# Mutating a minibinder against a bacterial histidine kinase

Target, a bacterial histidine kinase: MIKVSELLKNKGHDVWSIGPDASVYDAIKLMADKEVGALIVIEDSKLVGVISERDYARKVILKGQSSKDMQIKEIMTTRVIYTKPEQTVEECMALMTEKHIRHLPIIEGEQLVGIISIGDLVKSIIAEQRFIIEQLGKYISG

Starting binder: SNIKKIYKTMLVRLFQILKIMDDNGDDEDEDIVFSVANEIFKGMDQGKLSKKTIKKFDKLVKKYSQ

Predicted complex (target, then binder):
């Protein structure tokens, strides 16, 4: 069973954050620059939300609004569901399924230590399956 | 153990479908995908999955597999 801690080891522990009063445009630019699909929203050293490309698409683009004229707090997800490093990838899939979410911040002892996406979970499971198949191939052909 | 591996594979495919939907900006089947995923998680606990759930899964896979 792959744990979140192992997944973060491969992905990296970098967590990109932004303030709730910044523009949605600044958030999208940061997501693009860092090649991530979501940011943690921090105010006064506290996690207050998550903003994603999905929020932008649904709450700004489809409504014909400008990302430069909107603040992150206007569209961010404020009921933040999170998990911890000792949880398994399968348990994270169950949580994302139950809560209808695509991103999970990772908290260890009140500290934000990472964030994972549905893409990260899928990639982790596929890599494990590919590794197992490769080991079986070496055993059989060797 | 083989049944759990099958269910895990089905969940991965559903999450891949969610990613495709997100990349395309298409929410049409979001509720169905999450509903089928929830039923698969329940089926892992109970050791069985209904024919209705399997049909929904197959339909989603066909639609998003091209």
């Amino acid at each position: 069973m792959i744990k979140v801690s192992e997944l973060l080891k491969n992905k990296g522990h970098d967590v990109w954050s932004i303030g709730p009063d910044a523009s949605v445009y600044d958030a999208i630019k940061l997501m693009a620059d860092k090649e991530v699909g979501a940011l943690i929203v921090i105010e006064d050293s506290k996690l207050v939300g998550v903003i994603s490309e999905r929020d932008y698409a649904r709450k700004v683009i489809l409504k014909g609004q400008s990302s430069k004229d909107m603040q992150i707090k206007e569209i961010m997800t404020t009921r933040v569901i999170y998990t911890k490093p000792e949880q398994t990838v399968e348990e994270c899939m169950a949580l994302m399924t139950e809560k209808h979410i695509r991103h999970l911040p990772i908290i260890e002892g009140e500290q934000l230590v990472g964030i994972i996406s549905i893409g990260d979970l899928v990639k982790s499971i596929i890599a494990e399956q590919r590794f197992i198949i490769e080991q079986l191939g070496k055993y059989i052909s060797g | 153990s083989n049944i759990k591996k099958i269910y895990k594979t089905m969940l991965v495919r559903l999450f891949q479908i969610l990613k495709i939907m997100d990349d395309n900006g298409d929410d049409e089947d979001e509720d169905i995908v999450f509903s089928v995923a929830n039923e698969i998680f329940k089926g892992m606990d109970q050791g069985k999955l209904s024919k209705k759930t399997i049909k929904k899964f197959d339909k989603l896979v066909k639609k998003y597999s091209q």

All structures here, and the binding outcomes drawn from them, are computed rather than measured.

## Mutant 1

Problem: After N38V and F41W, how well does the binder bind?

Solution: Probably less well than the start, which remains the working design. On the binder's second helix, Trp41 keeps phenylalanine's contacts with target Met93, Ala94 and Thr97 and adds a hydrogen bond to Thr97, which position 38 still only grazes. These contacts do not explain the predicted loss.

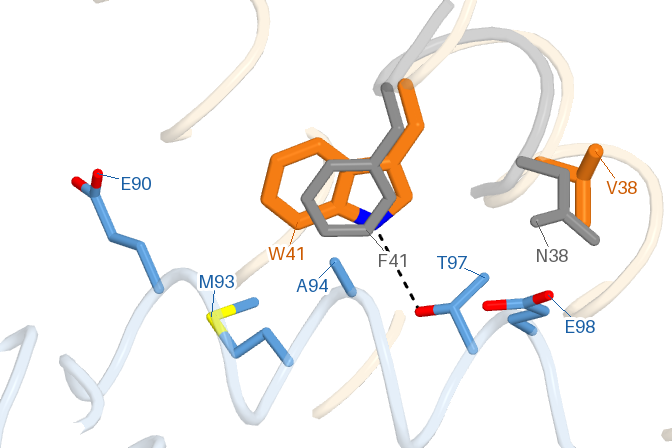
F41W and N38V near target Met93, Ala94 and Thr97, with old side chains gray, new ones orange and target residues blue. Here and below, any dashes link polar atoms that lie close in one sampled model; a bond that most other predictions lack is treated as absent in the text.

## Mutant 2

Problem: Would D26N and N38F leave the binder binding any differently from the working design?

Solution: Yes, far more weakly, by prediction. The mutant cannot be placed reliably. Binder loop residue Asp26 has no lasting contact and Asn38 only brushes target Thr97, so the old contacts offer little explanation.

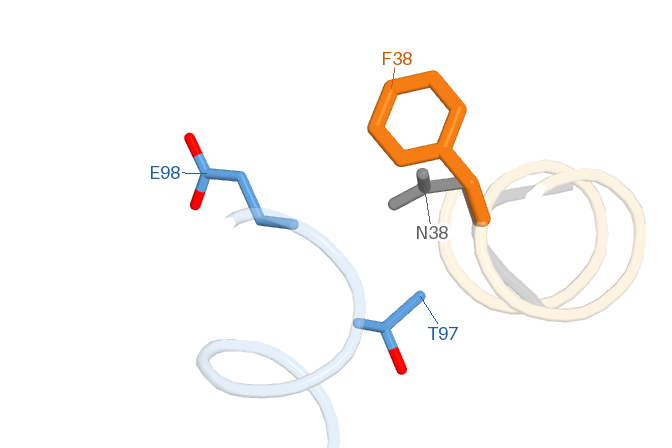
N38F beside target Thr97 and Glu98.

## Mutant 3

Problem: Is it true, as a colleague thinks, that T9N, F34N and N38S weaken binding?

Solution: Yes, predicted binding falls. Binder Phe34 lies against target Thr97, His100 and Arg102, whereas Asn34 keeps only His100. New hydrogen bonds from Asn34 to target His100 and from Asn9 to target Gln129 apparently cannot replace aromatic packing. Ser38 stays peripheral, and binder Asp27 loses its salt bridge to target Arg54.

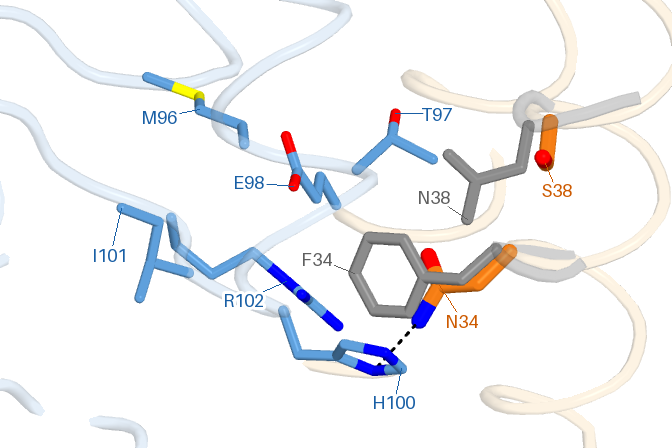
F34N and N38S near target Thr97, His100 and Arg102.

## Mutant 4

Problem: Does the binder gain or lose affinity with D22E and E30R?

Solution: It loses much of its predicted affinity, and no dependable complex emerges. Binder Asp22 and Glu30 both form salt bridges with target Arg54 and Arg102. Arg30 would probably repel these arginines, though lengthening side chain 22 may also hurt.

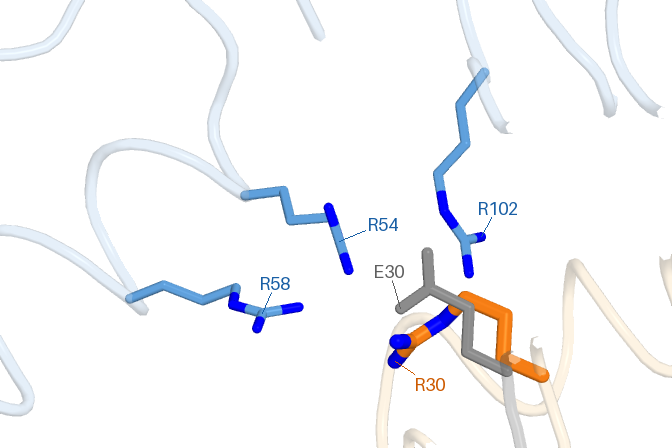
E30R with target Arg54, Arg58 and Arg102.

## Mutant 5

Problem: How well does the binder bind after V12I and F34E?

Solution: Far less well, the prediction says. Binder Ile12 meets target Ile125 as valine does. Glu34 still touches target Thr97 and His100, hydrogen-bonds to His100 and pairs with Arg102, while binder Asp27 releases target Arg54. The polar gains may not repay losing a ring and partly burying a charge.

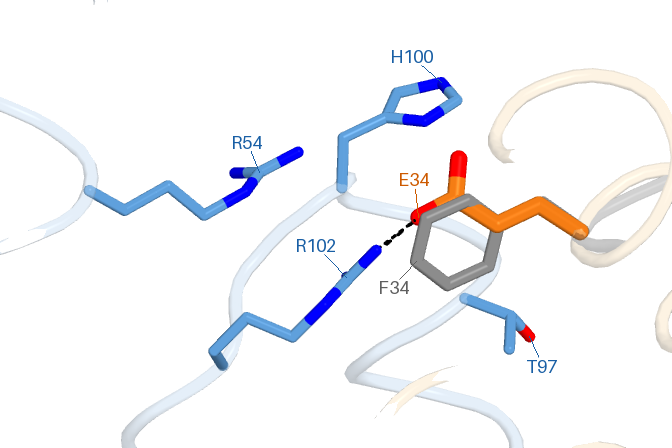
F34E near target Thr97, His100 and Arg102, with the old binder overlaid on the new pose.

## Mutant 6

Problem: Would K19L and N38E change how the binder binds?

Solution: Yes, it is predicted to bind more strongly, and both mutations enter the working design. On the first helix, Leu19 keeps lysine's contact with target Gly119 and adds Ile118, plausibly a better match for this nonpolar surface. Binder Glu38 now rests against target Thr97.

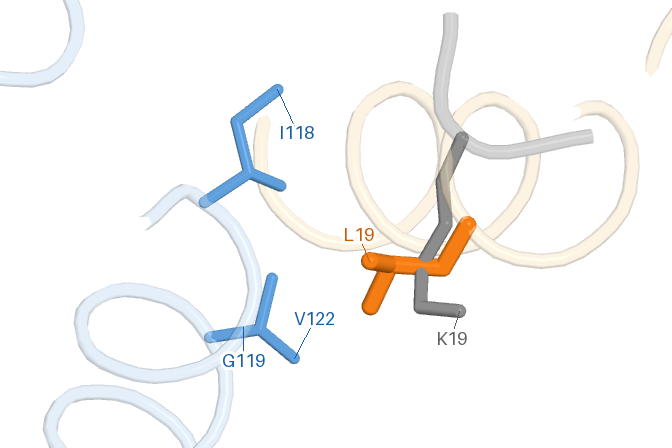
K19L beside target Ile118, Gly119 and Val122.

## Mutant 7

Problem: A colleague expects N2S and E38N to weaken binding. Do you agree?

Solution: No, modelled binding is comparable, and the working design stands. Binder position 2 has no steady contact either way, and Asn38 meets target Thr97 as Glu38 does. This reversion suggests that K19L supplies most of the preceding gain.

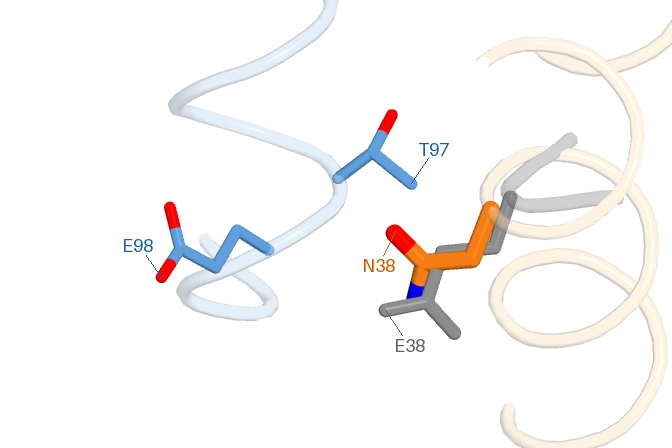
E38N beside target Thr97 and Glu98.

## Mutant 8

Problem: Explain whether L18R with F34E gains or loses affinity.

Solution: Computed affinity drops sharply, leaving the binder's placement uncertain. Binder Leu18 covers target Ile118, and Phe34 covers target Thr97 and His100. Introducing charges at both positions probably spoils this packing.

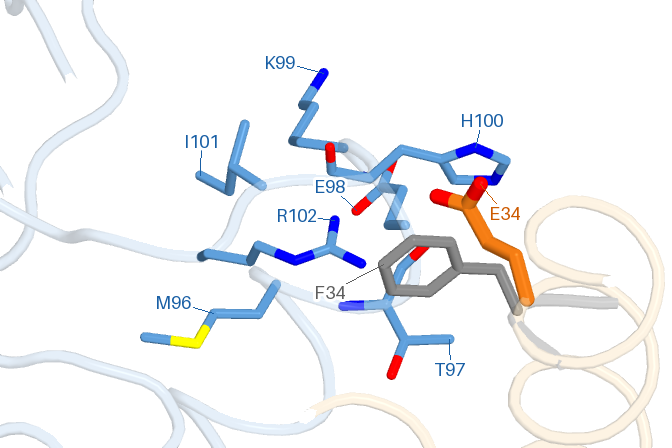
F34E near target Thr97, His100 and Arg102, with the mutant overlaid on the earlier pose.

## Mutant 9

Problem: After K8Y and F15V, how well does the binder bind?

Solution: Probably far less well, with no convincing complex predicted. Tyrosine cannot reproduce binder Lys8's salt bridges to target Glu90 and Glu128. Valine is probably too small to replace binder Phe15 against the hydrophobic target residues Met93, Met96, Ile118 and Val122.

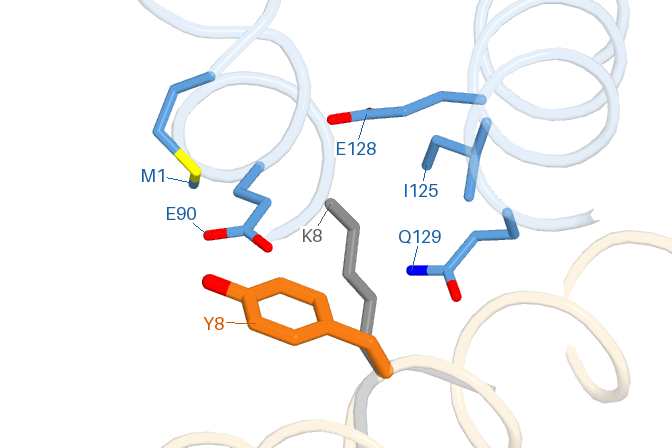
K8Y near target Glu90, Ile125 and Glu128, with the mutant overlaid on the earlier pose.

## Mutant 10

Problem: Would K4R, K8F and E30D make any difference to binding?

Solution: Yes, predicted binding strengthens, and all three are kept. Binder Phe8 gives up lysine's salt bridges but adds target Met1 and Met93 to its packing against Glu90 and Ile125. Previously unengaged, binder position 4 now pairs with target Glu90, perhaps taking over the lysine's role. Asp30 preserves the bridges to target Arg54 and Arg102.

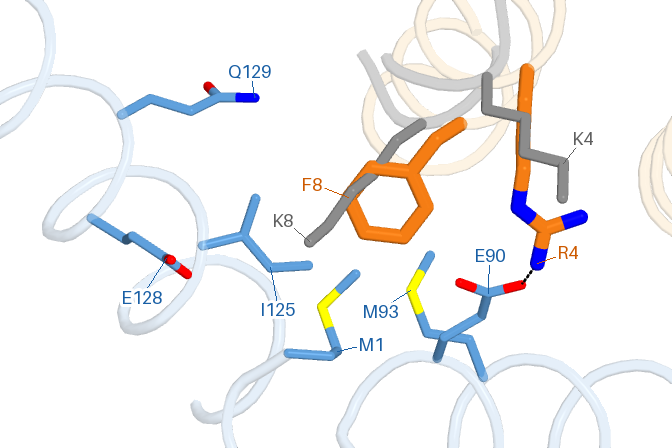
K8F and K4R near target Met1, Glu90, Met93 and Ile125.

## Mutant 11

Problem: Does the R4V, F15M and F34L mutant bind more poorly, as a colleague suspects?

Solution: Yes, far more poorly in the prediction, with no trustworthy placement. The binder loses the arginine that pairs with target Glu90 and the rings facing target Met93, Met96, Thr97 and His100. Hydrophobicity alone seems insufficient, although no single mutation can be blamed.

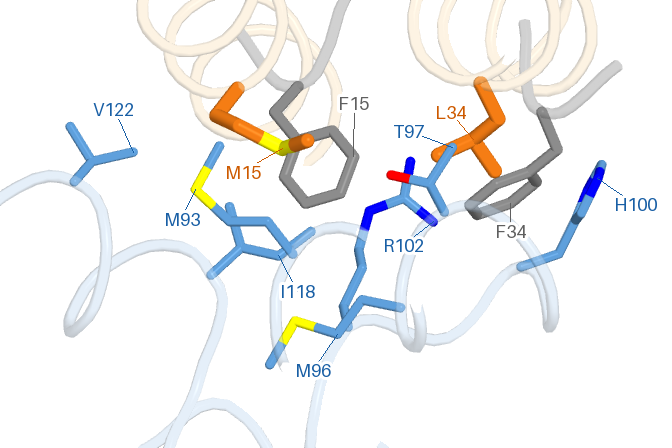
F15M and F34L near target Met93, Met96, Thr97 and His100.

## Mutant 12

Problem: Is affinity gained or lost with F34Q, A37N and M44H?

Solution: A large loss is predicted, and the bound arrangement is unclear. Binder Phe34 and Ala37 both sit against target Thr97, while Met44 only skims target Glu90. The polar amides may disrupt the second helix's close fit.

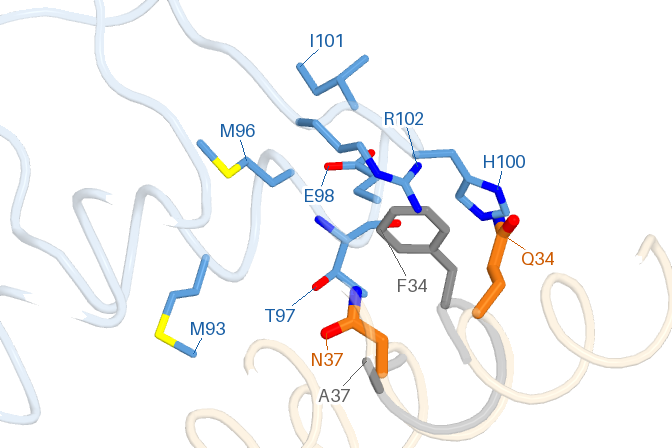
F34Q and A37N near target Thr97 and His100, with the mutant overlaid on the earlier pose.

## Mutant 13

Problem: How well does the binder bind with I3K and F34W?

Solution: Better than before, by prediction, so both join the working design. Binder Trp34 retains target Thr97 and His100 and also reaches Met96, Ile101 and Ile118, while Glu38 gains a hydrogen bond to target His100. Position 3 stays out of steady contact, making the broader ring the likelier cause, though it is not tested alone.

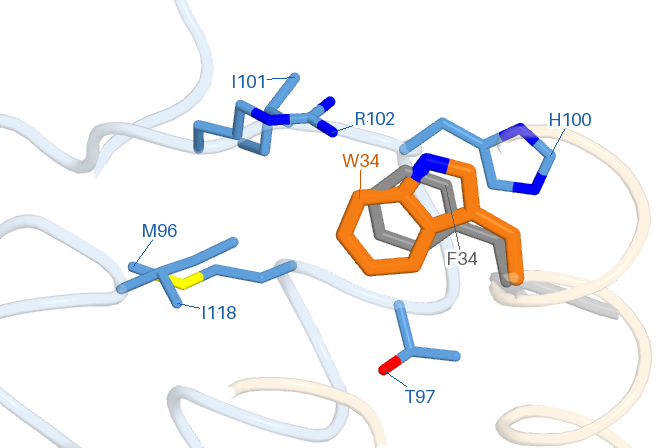
F34W among target Met96, Thr97, His100, Ile101 and Ile118.

## Mutant 14

Problem: Would A37Q and M44Q alter binding?

Solution: Yes, it is expected to weaken. Binder Gln37 keeps alanine's contact with target Thr97 and adds a hydrogen bond, and position 44 remains marginal beside target Glu90. The contacts leave this loss unexplained.

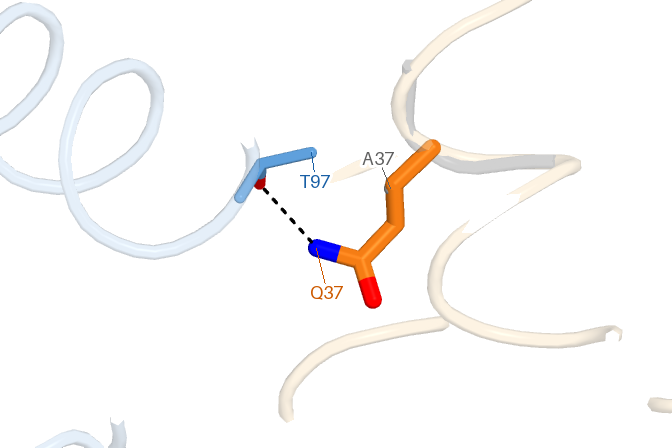
A37Q beside target Thr97.

## Mutant 15

Problem: A colleague says R4W and F8N reduce binding. What is your opinion?

Solution: The prediction agrees. Binder Trp4 loses the salt bridge to target Glu90 and finds no replacement. Asn8 hardly reaches Glu90 and abandons target Met1, Met93 and Ile125, probably being too short and polar for them.

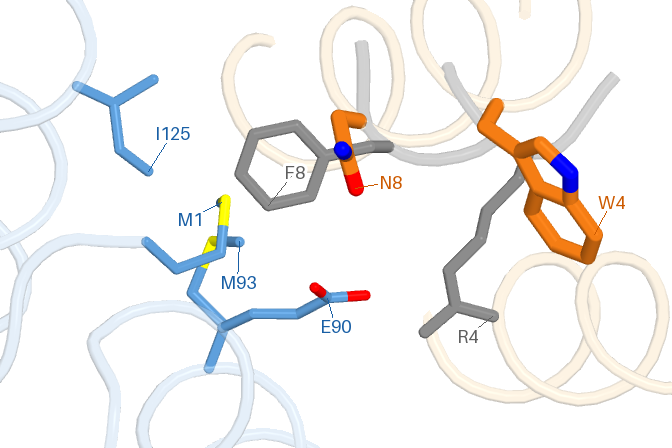
F8N and R4W near target Met1, Glu90, Met93 and Ile125.

## Mutant 16

Problem: Explain whether F8M, Q16R and D27K raise or lower affinity.

Solution: They lower predicted affinity. Binder Met8 keeps target Glu90 and Met93 but loses Met1 and Ile125, while Arg16 meets target Val122 as glutamine does. In the binder's loop, Lys27 forfeits salt bridges to target Arg54 and Arg58. Reduced packing and reversed charge may both contribute.

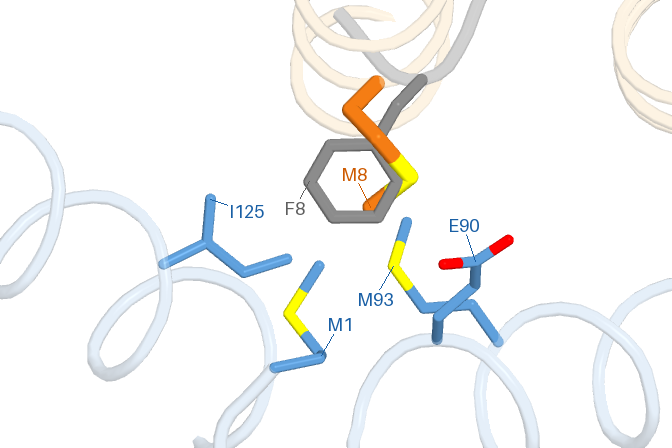
F8M near target Met1, Glu90, Met93 and Ile125.

## Mutant 17

Problem: After E38P and F41L, how well does the binder bind?

Solution: Less well, as modelled. Binder Leu41 keeps target Ala94 and Thr97 but loses Met93. Pro38 drops the hydrogen bond to target His100 and may distort its helix, where Trp34 loses target Ile101 and Ala37 loses target Thr97.

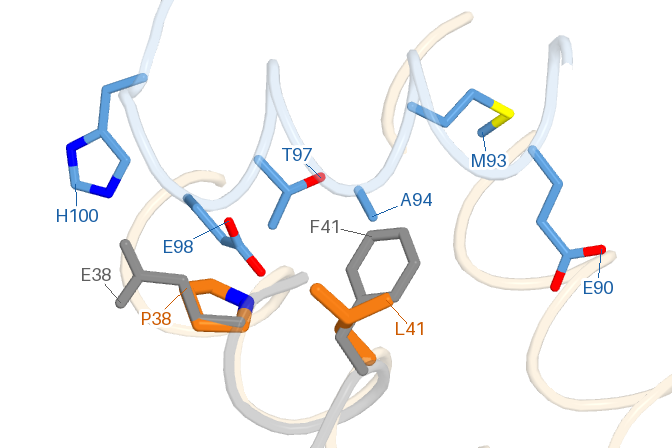
F41L and E38P near target Met93, Ala94, Thr97 and His100.

## Mutant 18

Problem: Would the binder bind any differently with F15K and Q16M?

Solution: Yes, far more weakly by prediction, without a settled position. Binder Gln16 touches target Val122, which methionine could plausibly do too. The likelier trouble is Lys15 bringing charge to hydrophobic target Met93, Met96 and Ile118.

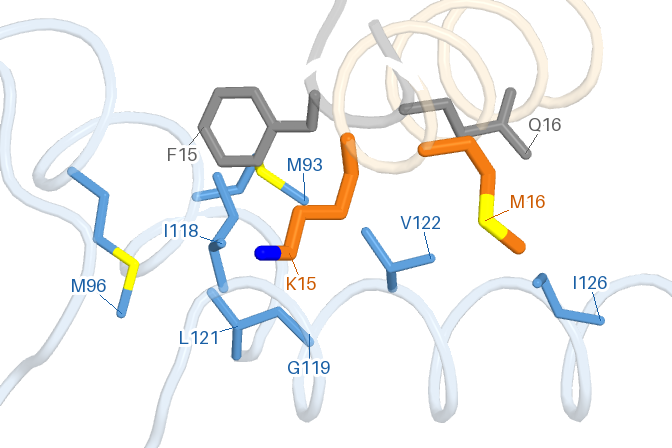
F15K and Q16M near target Met93, Met96, Ile118 and Val122.

## Mutant 19

Problem: Is a colleague justified in expecting poorer binding from F15L and D30K?

Solution: Yes, computed binding is much poorer, and no reliable complex results. Binder Leu15 offers target Met93, Met96 and Ile118 less surface than phenylalanine, and Lys30 probably repels target Arg54 and Arg102, the aspartate's partners.

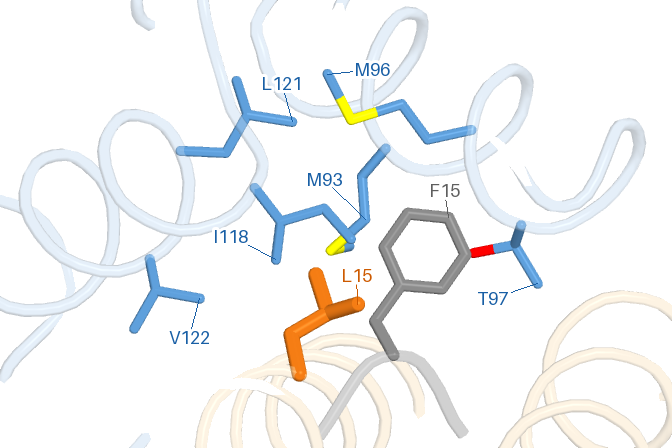
F15L near target Met93, Met96 and Ile118.

## What this target wants

The best design is mutant 13, carrying I3K, K4R, K8F, K19L, E30D, F34W and N38E. It is predicted to bind far better than the start, with a confidently modelled interface.

Final binder: SNKRKIYFTMLVRLFQILLIMDDNGDDEDDDIVWSVAEEIFKGMDQGKLSKKTIKKFDKLVKKYSQ

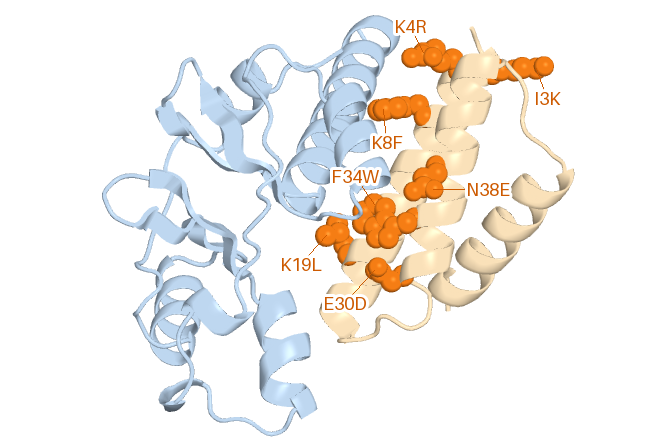
The final complex, with the target pale blue, the binder pale orange and side chains changed from the start as orange spheres.

The predictions favor an aromatic core on the binder: Phe8 against target Met1, Met93 and Ile125; Phe15 against Met93, Met96 and Ile118; Trp34 against Met96, Thr97, His100, Ile101 and Ile118; and Phe41 against Met93, Ala94 and Thr97. Binder Leu18 and Leu19 extend the nonpolar cover around target Ile118, and small Ala37 fits against target Thr97.

They also favor complementary charges: acidic binder residues at 22, 27 and 30 facing the target's Arg54, Arg58 and Arg102 cluster, and binder Arg4 facing target Glu90. Binder position 38 accepts glutamate or asparagine.

The predictions disfavor positive charges at binder positions 18, 27 and 30, nonaromatic replacements for the core rings, larger residues at 37 and proline within the second helix. Because the mutations come in combinations, these preferences are inferences, but added hydrogen bonds repeatedly fail to rescue mutants that give up aromatic packing.